Mutating a minibinder against an SH3 domain-containing protein from Shimazuella

Target sequence: MKKRLSITAMFTLVLTLFGFTSQAFAYQLYEVVTSTSGNYIYVRDYPSTSTGTVIGKVYDGQVVSYRCYTTGTTVSGYFGTSNIWDKIYLGKDHAGVSIYGYVSDTYIYTGSDSGSGLPCR

Starting binder sequence: QESGFNEEIIAPLLDEPPDEVIIPVRTKERQKALLEFAKKILKEKGINPKFILRLPDGKEVEVQ

Modelled complex:
Amino acid sequence: MKKRLSITAMFTLVLTLFGFTSQAFAYQLYEVVTSTSGNYIYVRDYPSTSTGTVIGKVYDGQVVSYRCYTTGTTVSGYFGTSNIWDKIYLGKDHAGVSIYGYVSDTYIYTGSDSGSGLPCR
Amino acid sequence: QESGFNEEIIAPLLDEPPDEVIIPVRTKERQKALLEFAKKILKEKGINPKFILRLPDGKEVEVQ
Repeated sequence: MKKRLSITAMFTLVLTLFGFTSQAFAYQLYEVVTSTSGNYIYVRDYPSTSTGTVIGKVYDGQVVSYRCYTTGTTVSGYFGTSNIWDKIYLGKDHAGVSIYGYVSDTYIYTGSDSGSGLPCR
Repeated sequence: QESGFNEEIIAPLLDEPPDEVIIPVRTKERQKALLEFAKKILKEKGINPKFILRLPDGKEVEVQ
């Protein structure tokens, strides 16, 4: 009895077709949430409350353009405790180069438990 | 616009146009405002992504 590579290729093709999912990832619009209106959180140049230099502020209710996430120091914020930090767009410098910063994910409303973001890199 | 949103939040989407934009804000009023704000700016540049409203209960609704 000869082995039929056609059957194996057929199963591989079927699995490939069933395994294909369209994933459309992009910048996401997130909302900053603090405990009180008018409050803010720091934006840092590194995802650490100890080694990250403060480079800006984002305020409660402010919408930010999210790029990706990374891990960093643990923060306890509005949504709980986490070591996840979100890289957000801050604008362009005078040369047109995009500027980013990090905020703790514990202040960021994504509308999803699983998140739609990607790890930075 | 007078929606209270800064056009800078949309600028990255113009640079890297997405297939989908998720609108995850906490209230329906702000969801609608942000949707209309983003839609207007992107449409003016010929970019027409799929908009997904992510409701507080985790449900997703595709809108036009």

Every structure and effect on binding described here comes from a prediction model, not from a laboratory experiment.

1. The mutant I9K/D19Q/R26W is predicted to bind worse than the starting design, which remains the parent. In the parent, binder I9 lies against target V63 and V64, while D19 has no lasting contact. Binder R26 forms a salt bridge and a backbone hydrogen bond with target E31 and rests on V33 and Y109. The mutant cannot be placed reliably on the target. Tryptophan cannot replace arginine's charge, a plausible cause, although the other mutations may contribute.

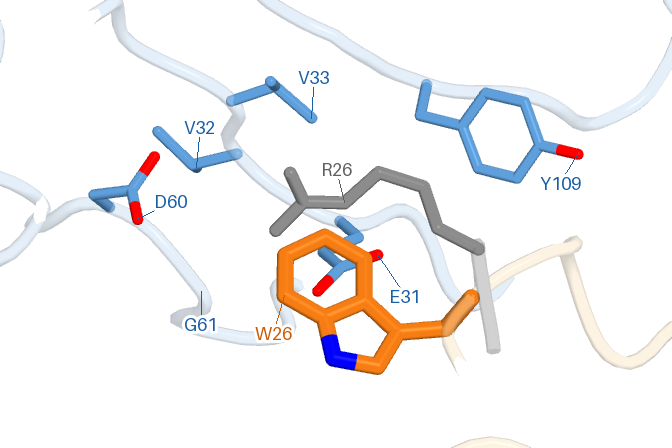
R26W, overlaid on the parent's pose near target E31, V33 and Y109, with the old side chain gray, the new one orange and target residues blue. In every panel, a dashed line is a polar contact in that particular model; the text follows the consensus of the predictions, so the two can differ.

2. With E16W/E20T, predicted affinity falls. Binder E16, in a loop, had a salt bridge with target R67, whereas W16 finds no stable partner. T20, in the binder's first strand, only grazes target Y27. Binder I22 gains a backbone hydrogen bond with target L29, but R54 leaves target S112. The lost charge pair may account for part of the decline.

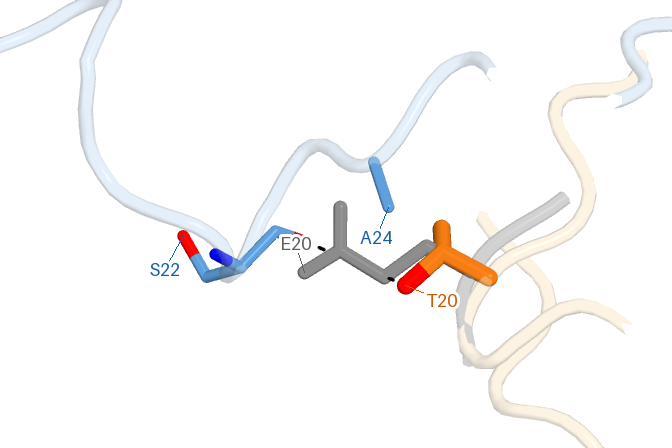
E20T near target S22 and A24.

3. E16D/I23V/R26I is a poorer predicted binder, and its position on the target is uncertain. Aspartate keeps the charge of binder E16 but shortens its reach toward target R67, and valine trims a strand residue that only brushed target L29. Isoleucine at 26 cannot form the salt bridge with target E31. Both mutants lacking R26 thus lose a dependable pose, which suggests that the arginine matters without isolating its effect.

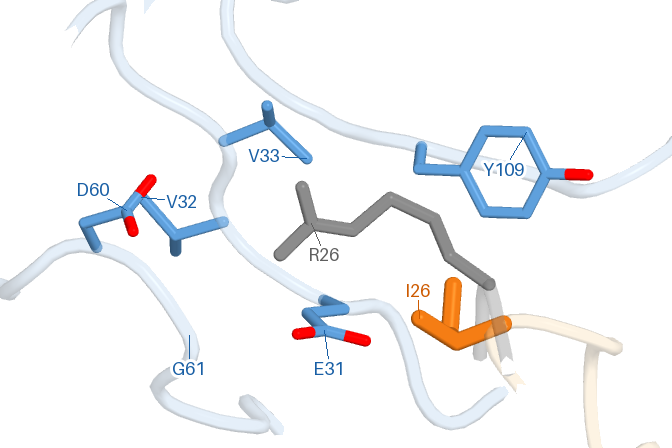
R26I near target E31, V33 and Y109.

4. F5Y/A11L/R54Y is predicted to bind worse. In the parent, binder F5 covers target V63, A11 lightly meets target Y89, and R54 lies along the target loop at G111 and S112. The mutations add a hydroxyl at a hydrophobic contact, enlarge a helix residue and exchange a flexible, charged side chain for a ring. No reliable complex emerges to show which is responsible.

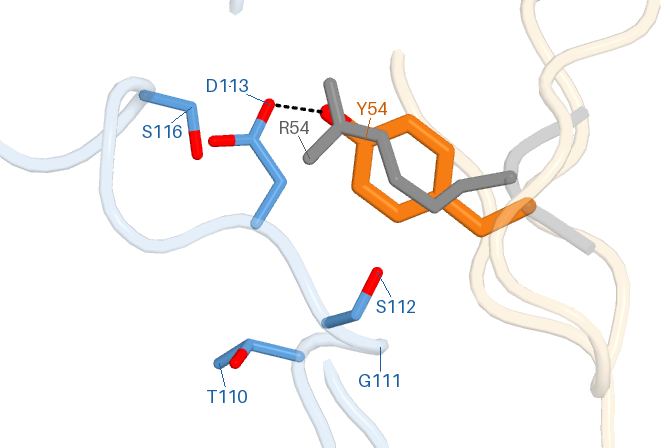
R54Y near target T110, G111 and S112.

5. Predicted affinity rises with P12A/V25M, which becomes the parent. A12, in the binder's first helix, keeps proline's contacts with target Y27 and Y89. The longer M25 still touches target E31 and now reaches V63 as well. Elsewhere, binder D15 hydrogen-bonds to target Y89, P18 settles on target Y27, and D19 pairs its backbone with target F25. Methionine's hydrophobic reach and a helix freed of a proline could both help.

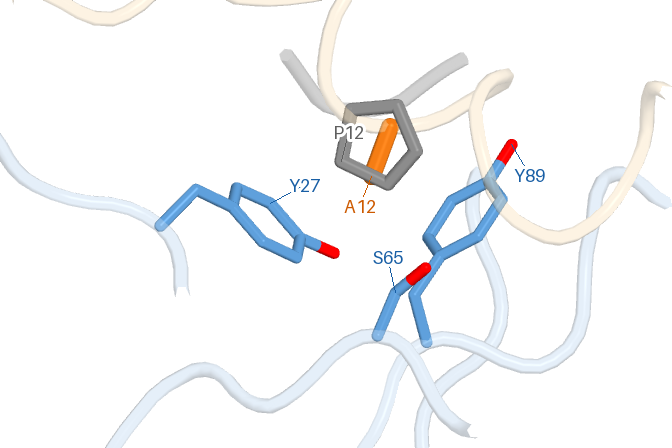
P12A near target Y27, S65 and Y89.

6. For I9V/L13Q/D19A, predicted affinity falls. In the binder's first helix, the smaller V9 shifts from target V63 to V64 and S65, and polar Q13 trades leucine's contact with target Y27 for a hydrogen bond to R67. A19 keeps the backbone pairing with target F25 but loses aspartate's additional hydrogen bond there and its contact with A24. The bonds from binder D15 to target Y89 and from binder E16 to target R67 also disappear, so the new contacts apparently do not repay the losses.

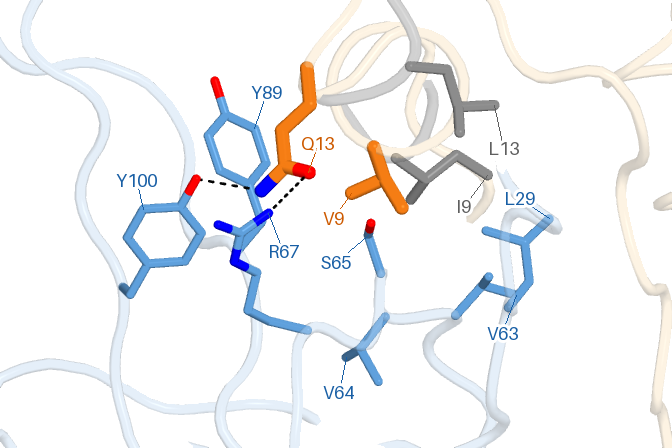
I9V and L13Q near target V63, V64, S65 and R67.

7. P17D/V21L is predicted to bind worse. Binder L21 adds target Y27 to valine's contact with L29, while D17 loses proline's faint contact with target F25. Further back along the binder, I9, A12 and D15 give up interactions with target V63, Y27 and Y89, respectively. A looser loop or a bulkier strand residue may displace this stretch, so a local gain need not improve the whole interface.

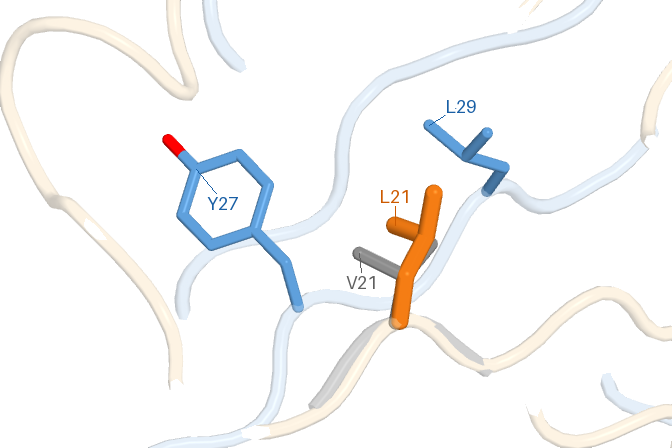
V21L near target Y27 and L29.

8. P18K/P56A gives a poorer predicted binder. Binder K18 touches target F25 and Y27, as proline did, and adds A26. Position 56 stays marginal beside target Y109. However, binder A12 leaves target Y27, and D19 loses both its contact with target A24 and its backbone pairing with F25. The rigid ring of P18 may hold the loop in a shape that supports that pairing.

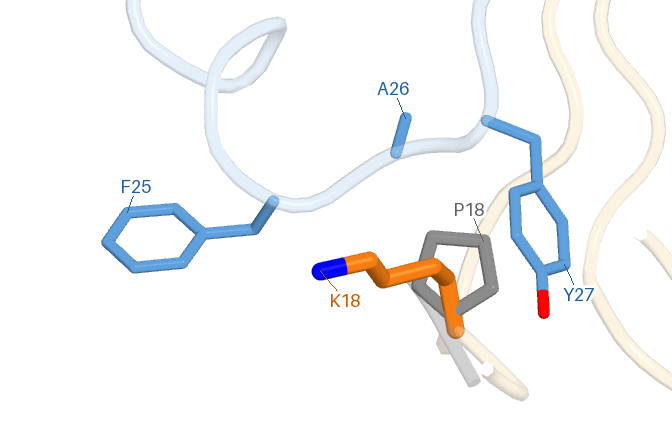
P18K near target F25, A26 and Y27.

9. The mutant P24A/R30K/F37Y is predicted to bind better and is carried forward. A24, in the binder's first strand, keeps its contacts with target Y30 and T110, adds Y109, and forms a backbone hydrogen bond with target L29. Alanine has the backbone NH that proline lacks, which offers a likely explanation. Binder K30 preserves arginine's bonds to target E31 and G61 and also packs against E31, while Y37 stays off the interface. Binder R26 gains a salt bridge with target D60, and R54 a hydrogen bond to target Y30. The mutations share the credit.

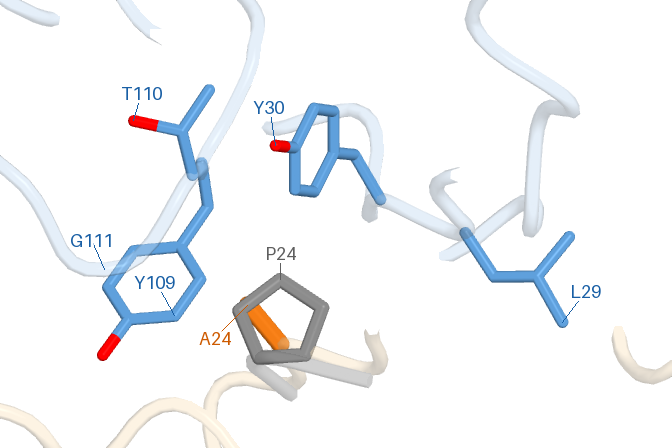
P24A near target L29, Y30, Y109 and T110.

10. E8A/K30R lowers predicted affinity. Binder A8 loses glutamate's light contacts with target Y89, L90 and G91. The restored R30, in the second helix, still bonds to target E31 and G61 but no longer packs against E31. Since binder A12 and D15 gain interactions elsewhere, the contacts do not clearly explain the outcome.

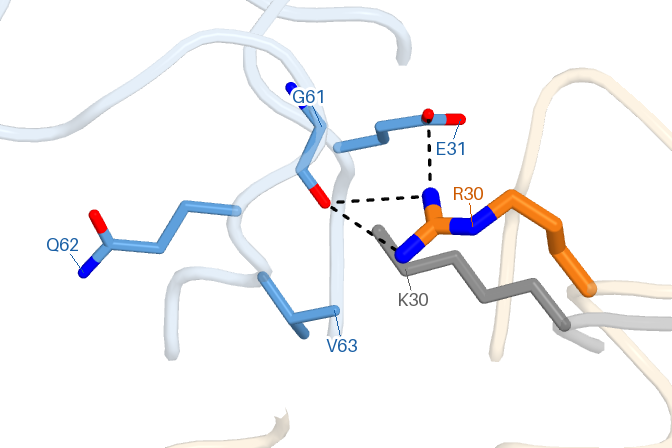
K30R near target E31 and G61.

11. G4F/K28P is a better predicted binder and becomes the parent. Binder G4 scarcely reached target V63, whereas F4 lies against it and forms a backbone hydrogen bond with it. Position 28, in the second helix, has no stable target contact before or after. Binder E8 now hydrogen-bonds to the backbone of target K92, and I9 moves from target V63 toward Y27 and Y89. The added hydrophobic surface is a reasonable explanation, though proline could also help by stiffening the binder.

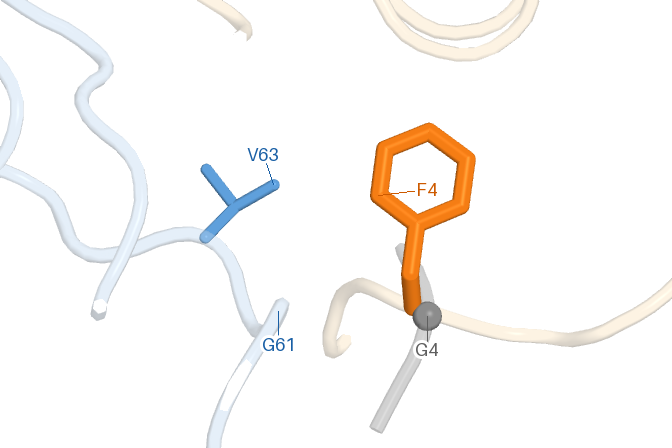
G4F near target G61 and V63.

12. S3V/V61I is predicted to bind worse, although neither binder position holds a contact with the target in either design. Binder F4 stops packing on target V63, and E8 and I9 lose hydrogen bonds to target K92 and Y27, while other contacts appear. Any effect is presumably indirect, perhaps through the shape of the binder's N-terminal segment.

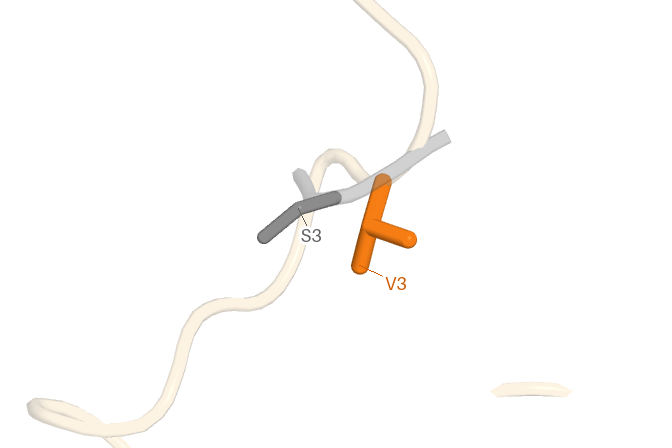
S3V, with no target residue close enough to be drawn.

13. Predicted affinity falls with I10L/P18I/L55A. Binder I10 sat against target L29, which L10 only skims. I18 keeps proline's contacts with target F25 and Y27, and position 55 remains peripheral. Binder F4 again loses its packing on target V63. Both replacements of P18 retain the aromatic contacts yet occur in poorer predicted binders, consistent with a role for proline in shaping the loop, though neither is tested alone.

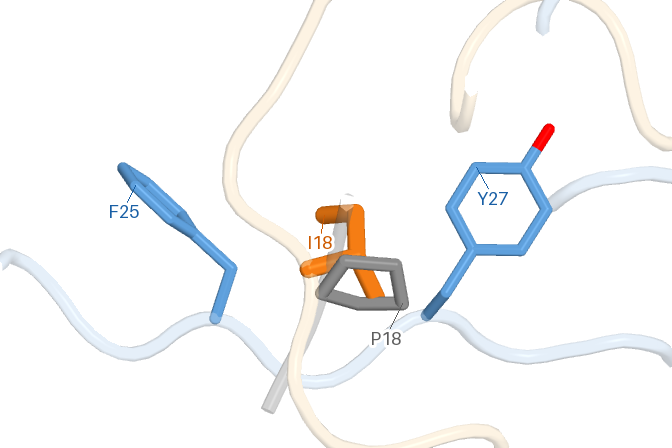
P18I near target F25 and Y27.

14. E8K/M25L/K30R is a poorer predicted binder. Reversing the charge at binder position 8 removes its contact with target G91 and its hydrogen bond to the backbone of K92, and may repel that lysine. Binder L25 keeps target E31 and V63 but misses Y30, which methionine reaches in the parent. R30 makes the same bonds as lysine, while binder F4 loses its hold on target V63. The losses are too scattered to assign to one mutation.

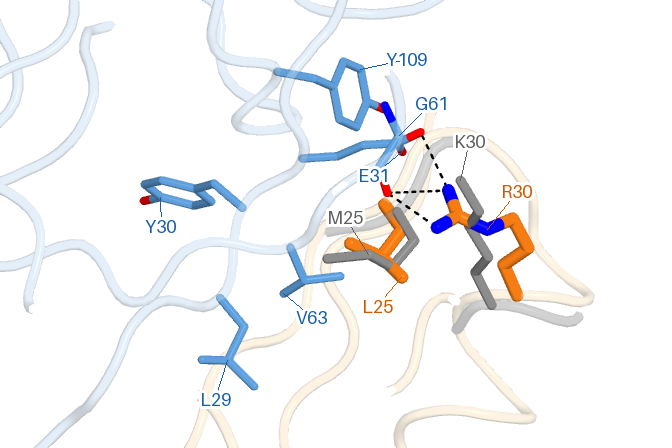
M25L and K30R near target Y30, E31, G61 and V63.

15. E16F/P17L is predicted to bind far worse, with no dependable placement on the target. In the parent, binder E16 rests on target F25 and P17 just brushes it. Large hydrophobic residues might seem suited to an aromatic neighbor, but these remove a charge and a backbone constraint together. The loop may need both to hold its shape.

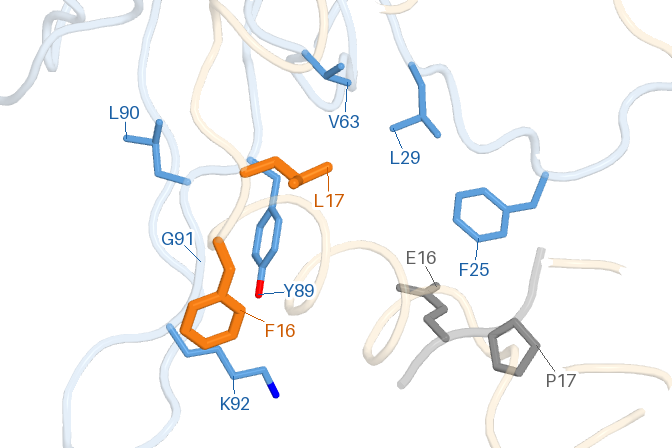
E16F and P17L, overlaid on the parent's pose near target F25, Y89 and K92.

16. With I9N/E20R/A33M, predicted affinity rises, and the mutant becomes the parent. Binder N9 gives up isoleucine's contacts with target Y27, S65, Y89 and L90. R20 keeps the backbone pairing with target F25 and Y27 despite its reversed charge, and position 33 stays off the interface. Binder I10 and L13 now cover target V63, while F4 moves from V63 to Q62. The first helix seems to settle into a different fit, so I9 is not essential in this setting, but no single mutation can be credited.

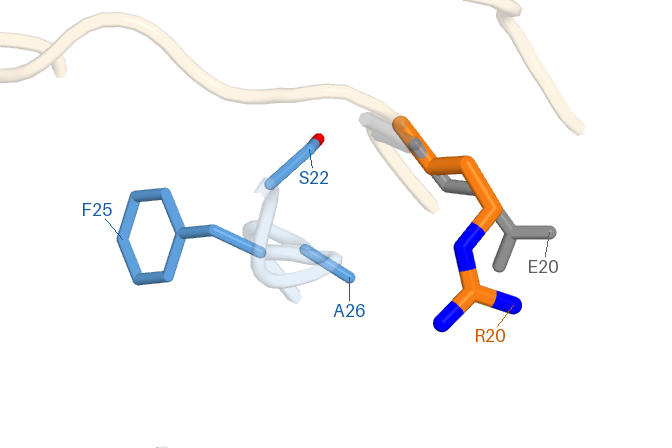
E20R near target S22, F25 and A26.

17. F4R/L14H is predicted to bind far worse, so the parent stands. Binder F4 lay across target Y59, G61 and Q62, whereas R4 only grazes G61, Q62 and V63. Binder L14 packed against target Y27 and L29, but H14 keeps just a slight touch on Y27. Binder I10 and L13 also leave target V63. Placing polar side chains at both hydrophobic contacts probably loosens the whole N-terminal segment.

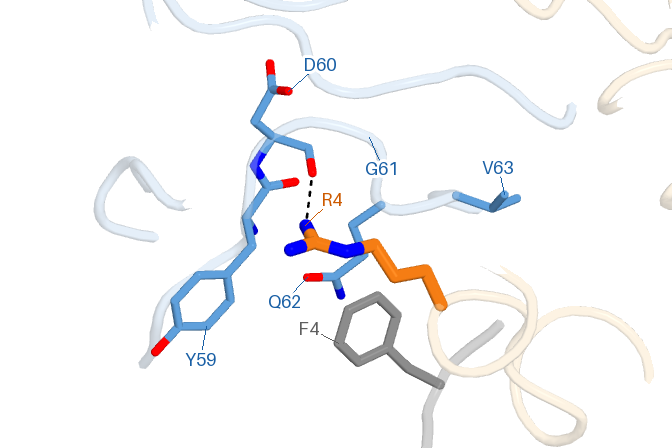
F4R near target Y59, G61, Q62 and V63.

The best design is mutant 16, which carries G4F/I9N/P12A/E20R/P24A/V25M/K28P/R30K/A33M/F37Y. It has a confidently modelled interface and is predicted to bind far better than the starting design.

Final binder sequence: QESFFNEENIAALLDEPPDRVIIAMRTPEKQKMLLEYAKKILKEKGINPKFILRLPDGKEVEVQ

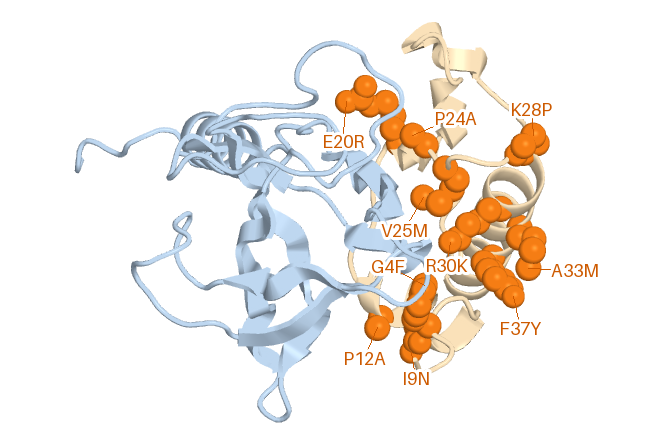
The final complex, with the target pale blue, the binder pale orange and the side chains that differ from the start as orange spheres.

Against this target, the predictions favor a binder strand that pairs with the backbone of target F25, Y27 and L29. Binder positions 19, 20, 22 and 24 supply this pairing, with alanine preferred to proline at 24. They also favor hydrophobic cover for target Y27, L29 and V63, provided by binder F5, I10, L13, L14, V21, I23, M25 and L34, with an aromatic F4 against target Y59, G61 and Q62.

Charged residues complete the modelled interface. Binder R26 pairs with target E31 and D60, K30 with target E31, and D15 with target K92, while R54 hydrogen-bonds to target Y30 and T110. The predictions argue against uncharged replacements for R26, polar residues at 4 and 14, and changes to the E16, P17 and P18 loop. Because every mutant combines mutations, these preferences remain inferences about the individual positions.